The chemical problem at this site on NrdH-redoxin was how to grip a surface with few large side chains to hold. Much of it was alanine, glycine and exposed main chain, spread over helix, strand and loop, with hydrophobic and charged residues scattered between. A binder had to fit closely there without leaving buried polar groups unpaired.

The target sequence was: MSGESGTLVVYTTTHCSDCRLAKAVLAETGTPYRHVNLDESPEAAATVMALNGGYRSVPTLVFPDGRVLVEPSRRELLEALKTMQRGA

The starting binder was a nanobody, numbered here sequentially along its chain: EVQLVESGGGLVQAGGSLGLSCSASGLTSSILIMGWYRQAPGKQREFVARIYSSGSTHYADTVKGRFTISRDNAKNTVYLQMNSLKPEDTAVYYCSSVVDLYSAYWGQGTLVTVSS

Every structure and binding outcome below came from computation, not experiment. Each mutant was made from the current lead, the best design up to that point, and compared with it.

The first mutant combined p.Tyr52Leu in CDR2 with p.Ser96Val and p.Ser103Tyr in CDR3. Tyr52 had rested on target Gly66, Ser96 had grazed Ala50, and the backbone of Ser103 had hydrogen-bonded to Thr47. The mutant was expected to fall short of the starting design in binding. It could not be placed reliably on the target, so no contacts explained the loss.

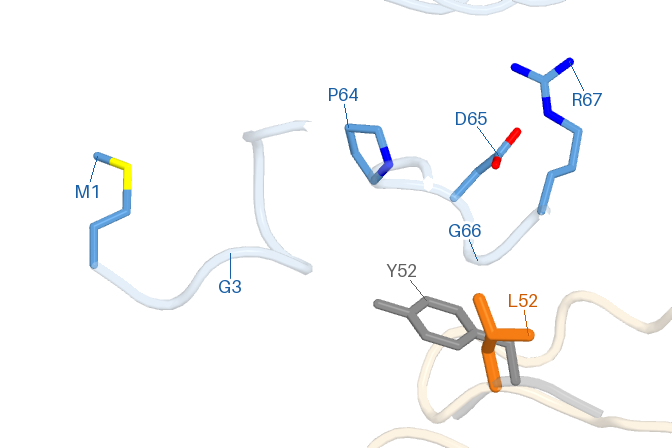
The p.Tyr52Leu change near target Asp65, Gly66 and Arg67, with the old side chain gray, the new one orange and target residues blue. Throughout, dashed lines are the polar contacts of just the one model drawn; a bond that most other predictions lack is treated as absent in the text.

Next came p.Leu101Thr and p.Tyr102His in CDR3. Leu101 had lain against target Met1, Val9 and Arg34, its backbone bonded to Tyr11 and Thr47, while Tyr102 covered Ser41, Glu43 and Ala44. Carrying both, the binder was predicted to attach less firmly, and its placement was uncertain. Two smaller, more polar side chains may have buried too little hydrophobic surface.

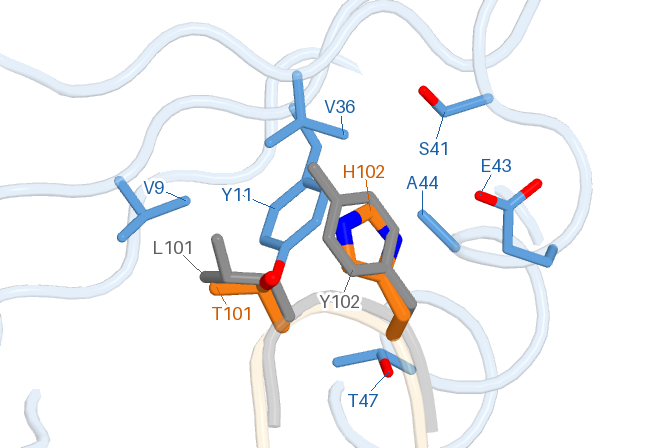
The p.Leu101Thr and p.Tyr102His changes beside target Val9, Tyr11, Glu43 and Ala44.

Another mutant brought together p.Ser54Lys, p.Asp100Ile and p.Tyr102Asn. Ser54, in CDR2, had no lasting partner, Asp100 bonded to target Thr47 through its backbone, and Tyr102 lay over Ser41, Glu43 and Ala44. The modelled interface came out far worse, with no dependable binding mode. Losing the ring at 102 or disturbing the loop at 100 could have been responsible.

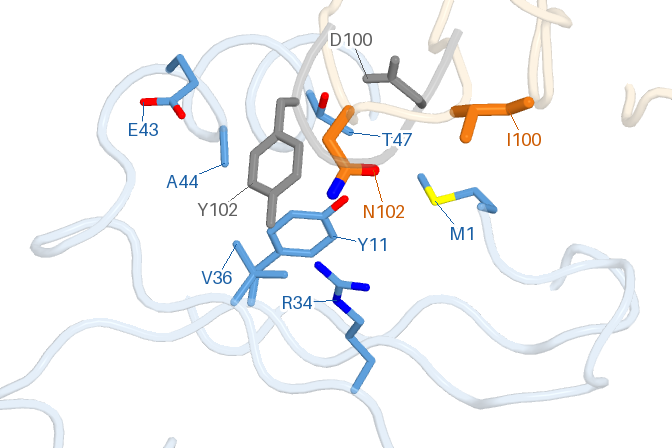
The p.Tyr102Asn and p.Asp100Ile changes with target Arg34, Glu43, Ala44 and Thr47.

With p.Leu32Val and p.Tyr102Thr, the CDR1 leucine touching target Met1 was shortened, and the ring over Ser41, Glu43 and Ala44 was replaced. Versus the current lead, this was predicted to be much the weaker binder. Its position was unresolved, though two short, branched side chains plausibly lacked the reach of the originals.

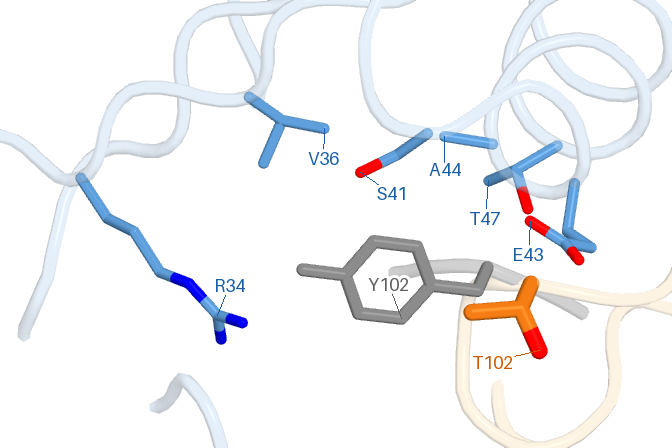
The p.Tyr102Thr change opposite target Ser41, Glu43 and Ala44.

The pair p.Leu32Asn and p.Ala104Gly altered the same contact with target Met1 and removed a CDR3 methyl group that sat against Ala46 and Thr47. The mutant was expected to roughly equal the current lead, which stayed in place. Asn32 still met Met1, while Gly104 only brushed the target helix. Binder Ser96 gained a hydrogen bond to the Ala50 backbone, and Trp106 reached Met49, perhaps offsetting the lost methyl.

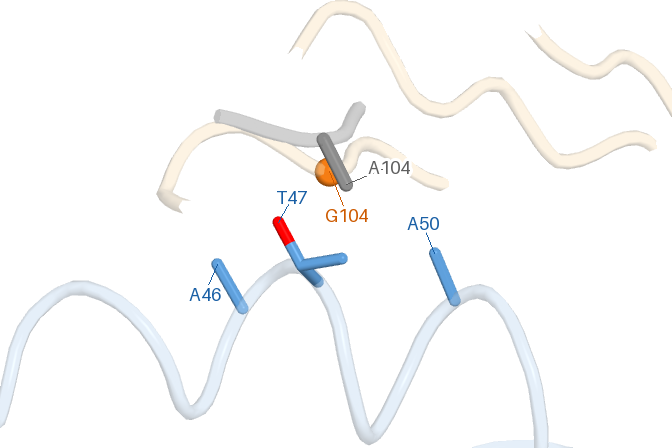
The p.Ala104Gly change beside target Ala46, Thr47 and Ala50.

Two conservative changes followed, p.Leu32Ile and p.Arg50Lys. Leu32 had touched target Met1, and Arg50, in CDR2, had bonded to the Leu51 backbone while leaning on Val68. This binder was predicted to attach far less firmly, and no trustworthy complex emerged. Lysine kept the charge but lacked the flat guanidinium and its array of donors, which may have mattered, although the isoleucine could not be excluded.

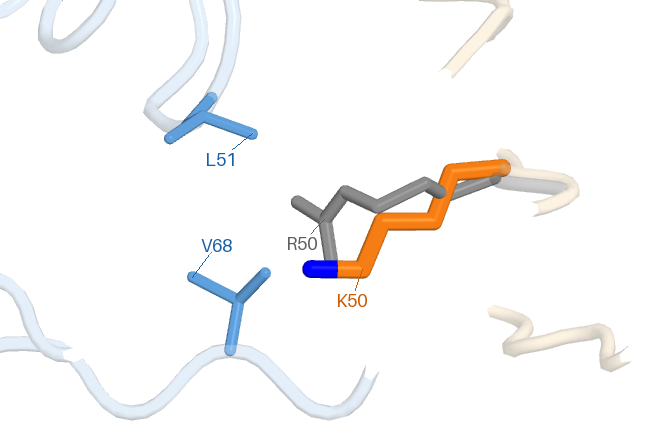
The p.Arg50Lys change with target Leu51 and Val68.

Then p.Arg50Gly, p.Tyr52Met and p.Leu101Ile were combined. The old residues had engaged target Leu51 and Val68, Gly66, and the patch around Val9, respectively. The computed interface was far worse than the current lead's, without a settled orientation. Deleting the arginine side chain was the most drastic step chemically, but the three effects were inseparable.

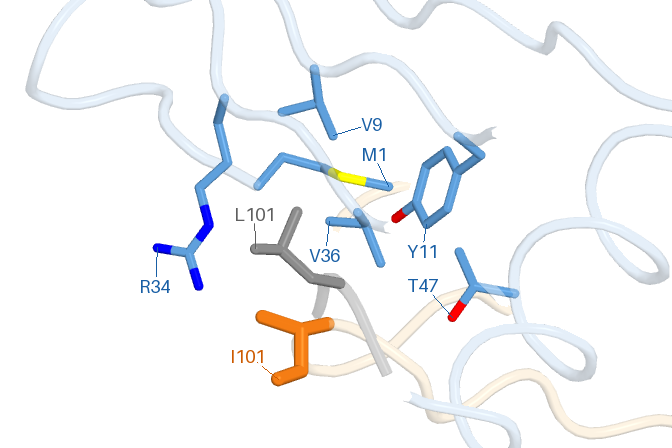
The p.Leu101Ile change among target Met1, Val9, Tyr11 and Arg34.

The next mutant paired p.Tyr52Val with p.Ala104Gly, trimming the ring on target Gly66 and the methyl against Ala46 and Thr47. It was predicted to be much the stronger binder and became the current lead. Binder Val52, Ser56 and His58 all now met target Asp65, and Arg50 added a hydrogen bond to the Gly66 backbone. Gly104 made only glancing contact, and framework Gln44 lost its packing against target Tyr55. A compact residue at 52 may have let CDR2 settle closer, though neither change was tested alone.

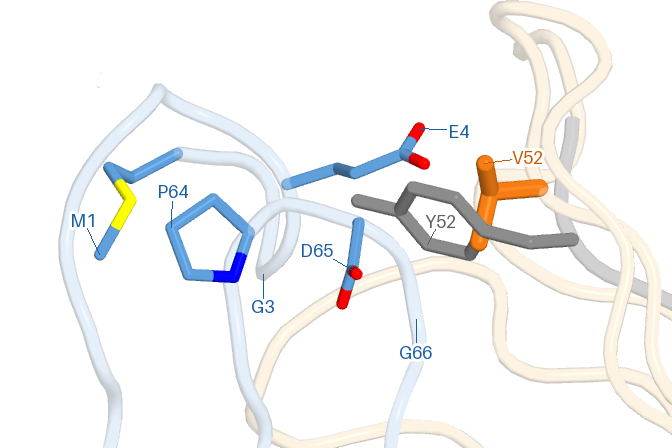
The p.Tyr52Val change near target Pro64, Asp65 and Gly66.

On that background came p.Arg50Gly and p.Ser103Asp. Arg50 now bonded to the backbones of target Leu51 and Gly66 and lay on Val68, while the Ser103 backbone held Thr47. The mutant was expected to fall far short of the current lead, and it could not be placed with confidence. Glycine could supply none of the arginine's side-chain bonds, and a carboxylate near target Glu43 may have added repulsion.

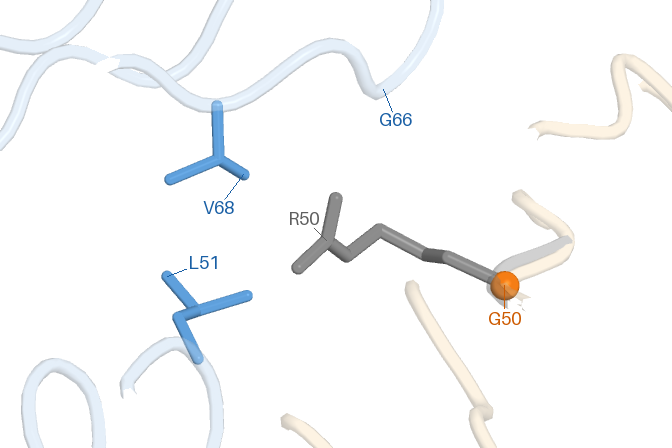
The p.Arg50Gly change with target Leu51, Gly66 and Val68.

The changes p.Leu32Asp, p.Ser56Gln and p.Ser96Asn touched all three CDRs. Leu32 by then lay against target Ser2 and Gly3, Ser56 against Asp65, and Ser96 against Ala50, bonding to its backbone. Carrying these, the binder was predicted to attach more firmly, and it took over as the current lead. Asp32 hydrogen-bonded to the Met1 and Ser2 backbones and to the Ser2 side chain, while Gln56 and Asn96 kept their predecessors' partners. Binder Val52 reached Ser2, although Ile33 and Tyr37 lost packing against Leu51. A carboxylate plausibly suited the donors at the target's N-terminus, but the credit belonged to the trio.

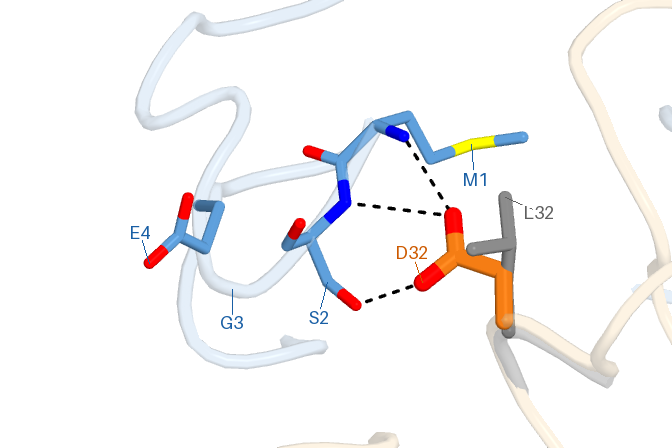
The p.Leu32Asp change beside target Met1, Ser2 and Gly3.

Next were p.Gln56Asn and p.Tyr102Trp, at residues that had contacted target Asp65 and the Ser41, Glu43 and Ala44 patch. The modelled interface was worse than the current lead's. Asn56 scarcely reached Asp65, and Trp102 kept Glu43 and Ala44 and made a backbone bond to Thr47, but lost Ser41. Either the shorter amide or a poorer fit of the bulkier ring could have accounted for it.

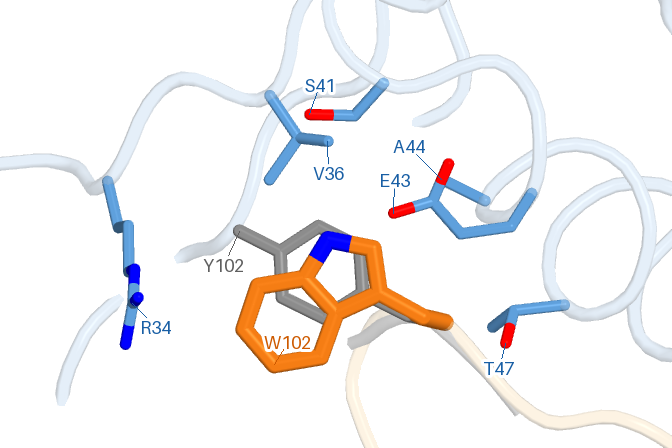
The p.Tyr102Trp change opposite target Ser41, Glu43, Ala44 and Thr47.

Another pair was p.Asn96Ser, a reversion, and p.Leu101Ile. Asn96 had bonded to the backbone of target Ala50, and Leu101 had touched Met1, Val9 and Arg34. This was predicted to be the stronger binder, and both changes were carried forward. Ser96 kept the bond, while Ile101 retained leucine's contacts and added packing against Tyr11 and Val36. Binder Ile33 and Tyr37 regained Leu51, and Tyr102 bonded to Arg34 but left Ser41. Asp32 lost its packing on Ser2, and Gln44 its hydrogen bond to Tyr55. Isoleucine seemed to fill the patch better, in which case its earlier failure probably reflected the accompanying changes at 50 and 52.

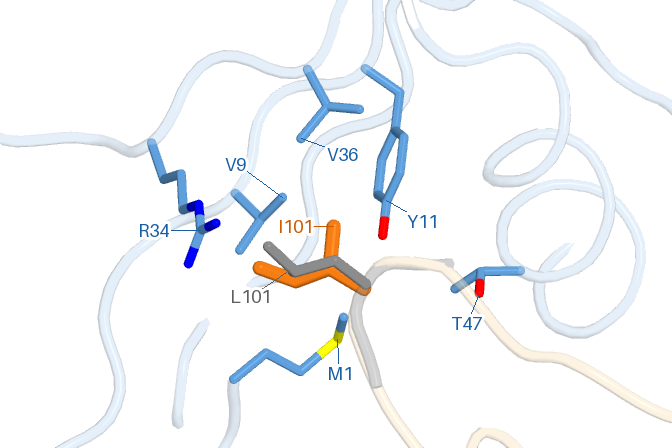
The p.Leu101Ile change among target Val9, Tyr11, Arg34 and Val36.

With p.Asp100Glu and p.Tyr105Pro, the changes fell on a residue whose backbone bonded to target Thr47 and one that only skimmed Ala50. The mutant was expected to bind far more weakly than the current lead, and no reliable complex was found. Such sparse side-chain contacts did not explain this, but proline or the longer acid may have distorted CDR3.

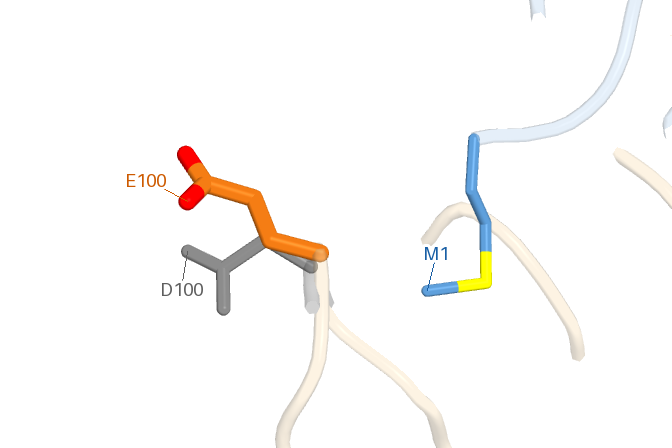
The p.Asp100Glu change with target Met1.

Two carboxylates entered CDR3 through p.Ser97Asp and p.Ile101Asp. Ser97 had lightly touched target Ala50, whereas Ile101 had nestled among Met1, Val9, Tyr11, Arg34 and Val36. The binder was predicted to attach far less firmly, in no well-defined position. Burying a charge in that largely hydrophobic patch would probably have been costly, even with Arg34 nearby.

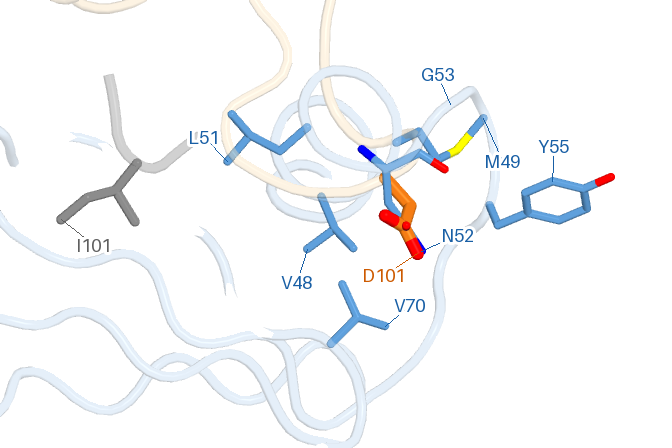
The p.Ile101Asp change, drawn with target Met49, Leu51, Asn52 and Tyr55.

Positive charges came with p.Asp100Arg and p.Ser103Lys, both at residues whose backbones bonded to target Thr47. The computed interface was far worse, and the placement doubtful. Any attraction to target Glu43 apparently did not compensate, perhaps because the original residues helped shape the loop that presented those bonds.

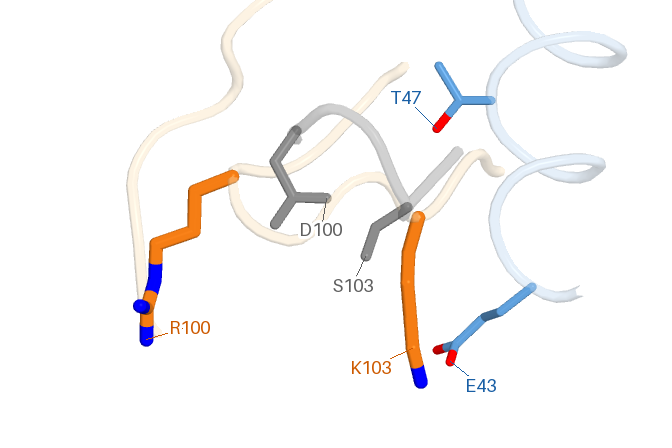
The p.Asp100Arg and p.Ser103Lys changes with target Glu43 and Thr47.

A further mutant carried p.Arg50Asp, p.Asp100Asn and p.Tyr105Phe. Arg50 had spanned target Leu51, Gly66 and Val68, Asp100 had held Thr47, and Tyr105 had brushed Ala50. Versus the current lead, it was predicted to be by far the weaker binder. It docked differently, with Asp50 in a salt bridge to target Arg56 and neither Asn100 nor Phe105 in lasting contact. One new ion pair seemed a poor exchange for the original network.

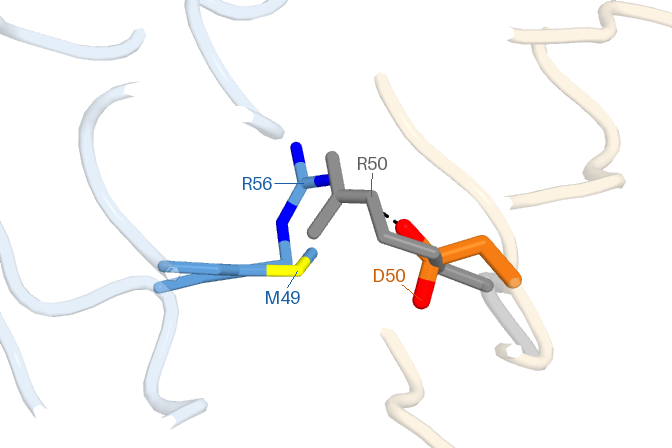
The p.Arg50Asp change with target Met49 and Arg56.

Then came p.Asp32Phe, p.Ser96Glu and p.Ser103Gly, at residues hydrogen-bonded to target Met1 and Ser2, Ala50, and Thr47, respectively. The mutant was expected to fall far below the current lead in binding, and its orientation was unresolved. Phenylalanine could not replace the aspartate's bonds, glutamate may have crowded Ala50, and glycine may have loosened CDR3.

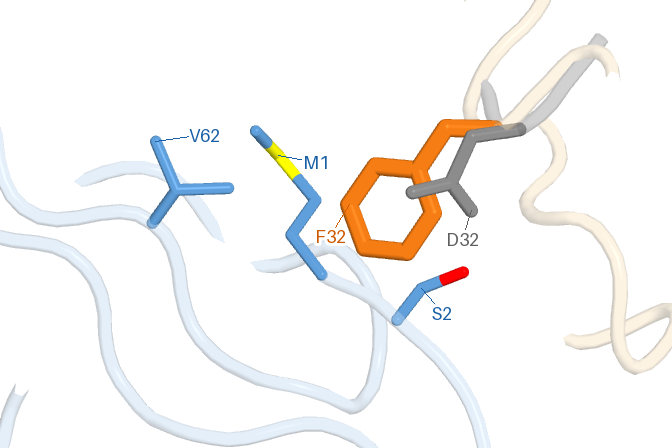
The p.Asp32Phe change with target Met1, Ser2 and Val62.

The changes p.Arg50Tyr and p.Ser97Gly replaced the arginine bonded to target Leu51 and Gly66 and the serine grazing Ala50. This binder was predicted to attach far less firmly, with no credible docking. A single phenolic hydroxyl was unlikely to serve two backbone carbonyls as the guanidinium could, though the glycine may also have contributed.

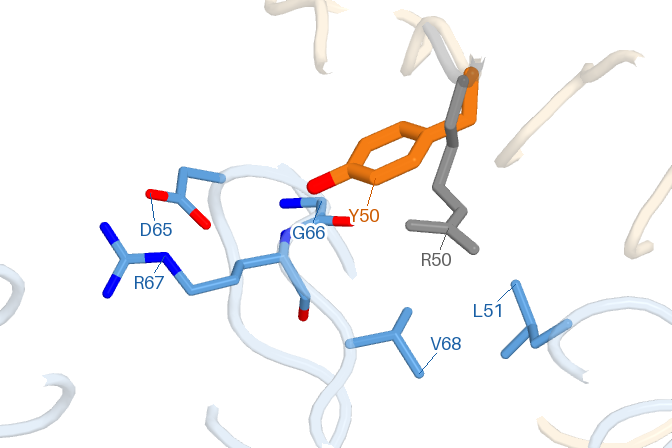
The p.Arg50Tyr change with target Leu51, Gly66 and Val68.

The best design overall was therefore the lead that emerged from p.Asn96Ser and p.Leu101Ile. It differed from the start by p.Leu32Asp, p.Tyr52Val, p.Ser56Gln, p.Leu101Ile and p.Ala104Gly, and was predicted to bind far better, through a confidently modelled interface.

Its sequence was: EVQLVESGGGLVQAGGSLGLSCSASGLTSSIDIMGWYRQAPGKQREFVARIVSSGQTHYADTVKGRFTISRDNAKNTVYLQMNSLKPEDTAVYYCSSVVDIYSGYWGQGTLVTVSS

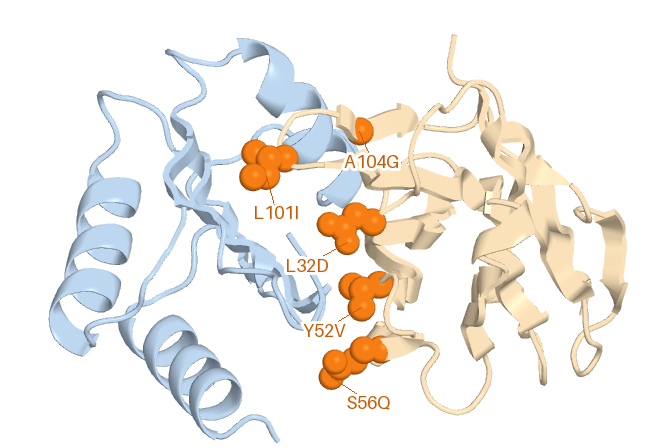
The final complex, with the target pale blue, the binder pale orange and the side chains that differ from the start as orange spheres.

The predictions favored a binder that satisfied this target's exposed main chain. Arg50 bonded to the backbones of target Leu51 and Gly66, Tyr37 to Ala50 and Leu51, Ser96 to Ala50, and His58 to Asp65 and Arg67. Around these, they favored a carboxylate at binder position 32 for the target's N-terminus, a compact valine at 52 and a glutamine at 56 beside Asp65, and room for glycine at 104. CDR3 did best with a branched hydrophobe at 101 against target Val9, Tyr11 and Val36, tyrosine at 102, and Asp100 and Ser103 presenting their backbones to Thr47. Framework Trp106 covered target Met49, Ala50 and Gly53.

The things to avoid were replacing Arg50, Asp100, Tyr102 or Ser103, making position 101 polar, and introducing new charges into CDR3. Every mutant that did so was predicted to bind worse, although changes always came in groups, so these remained inferences about individual positions.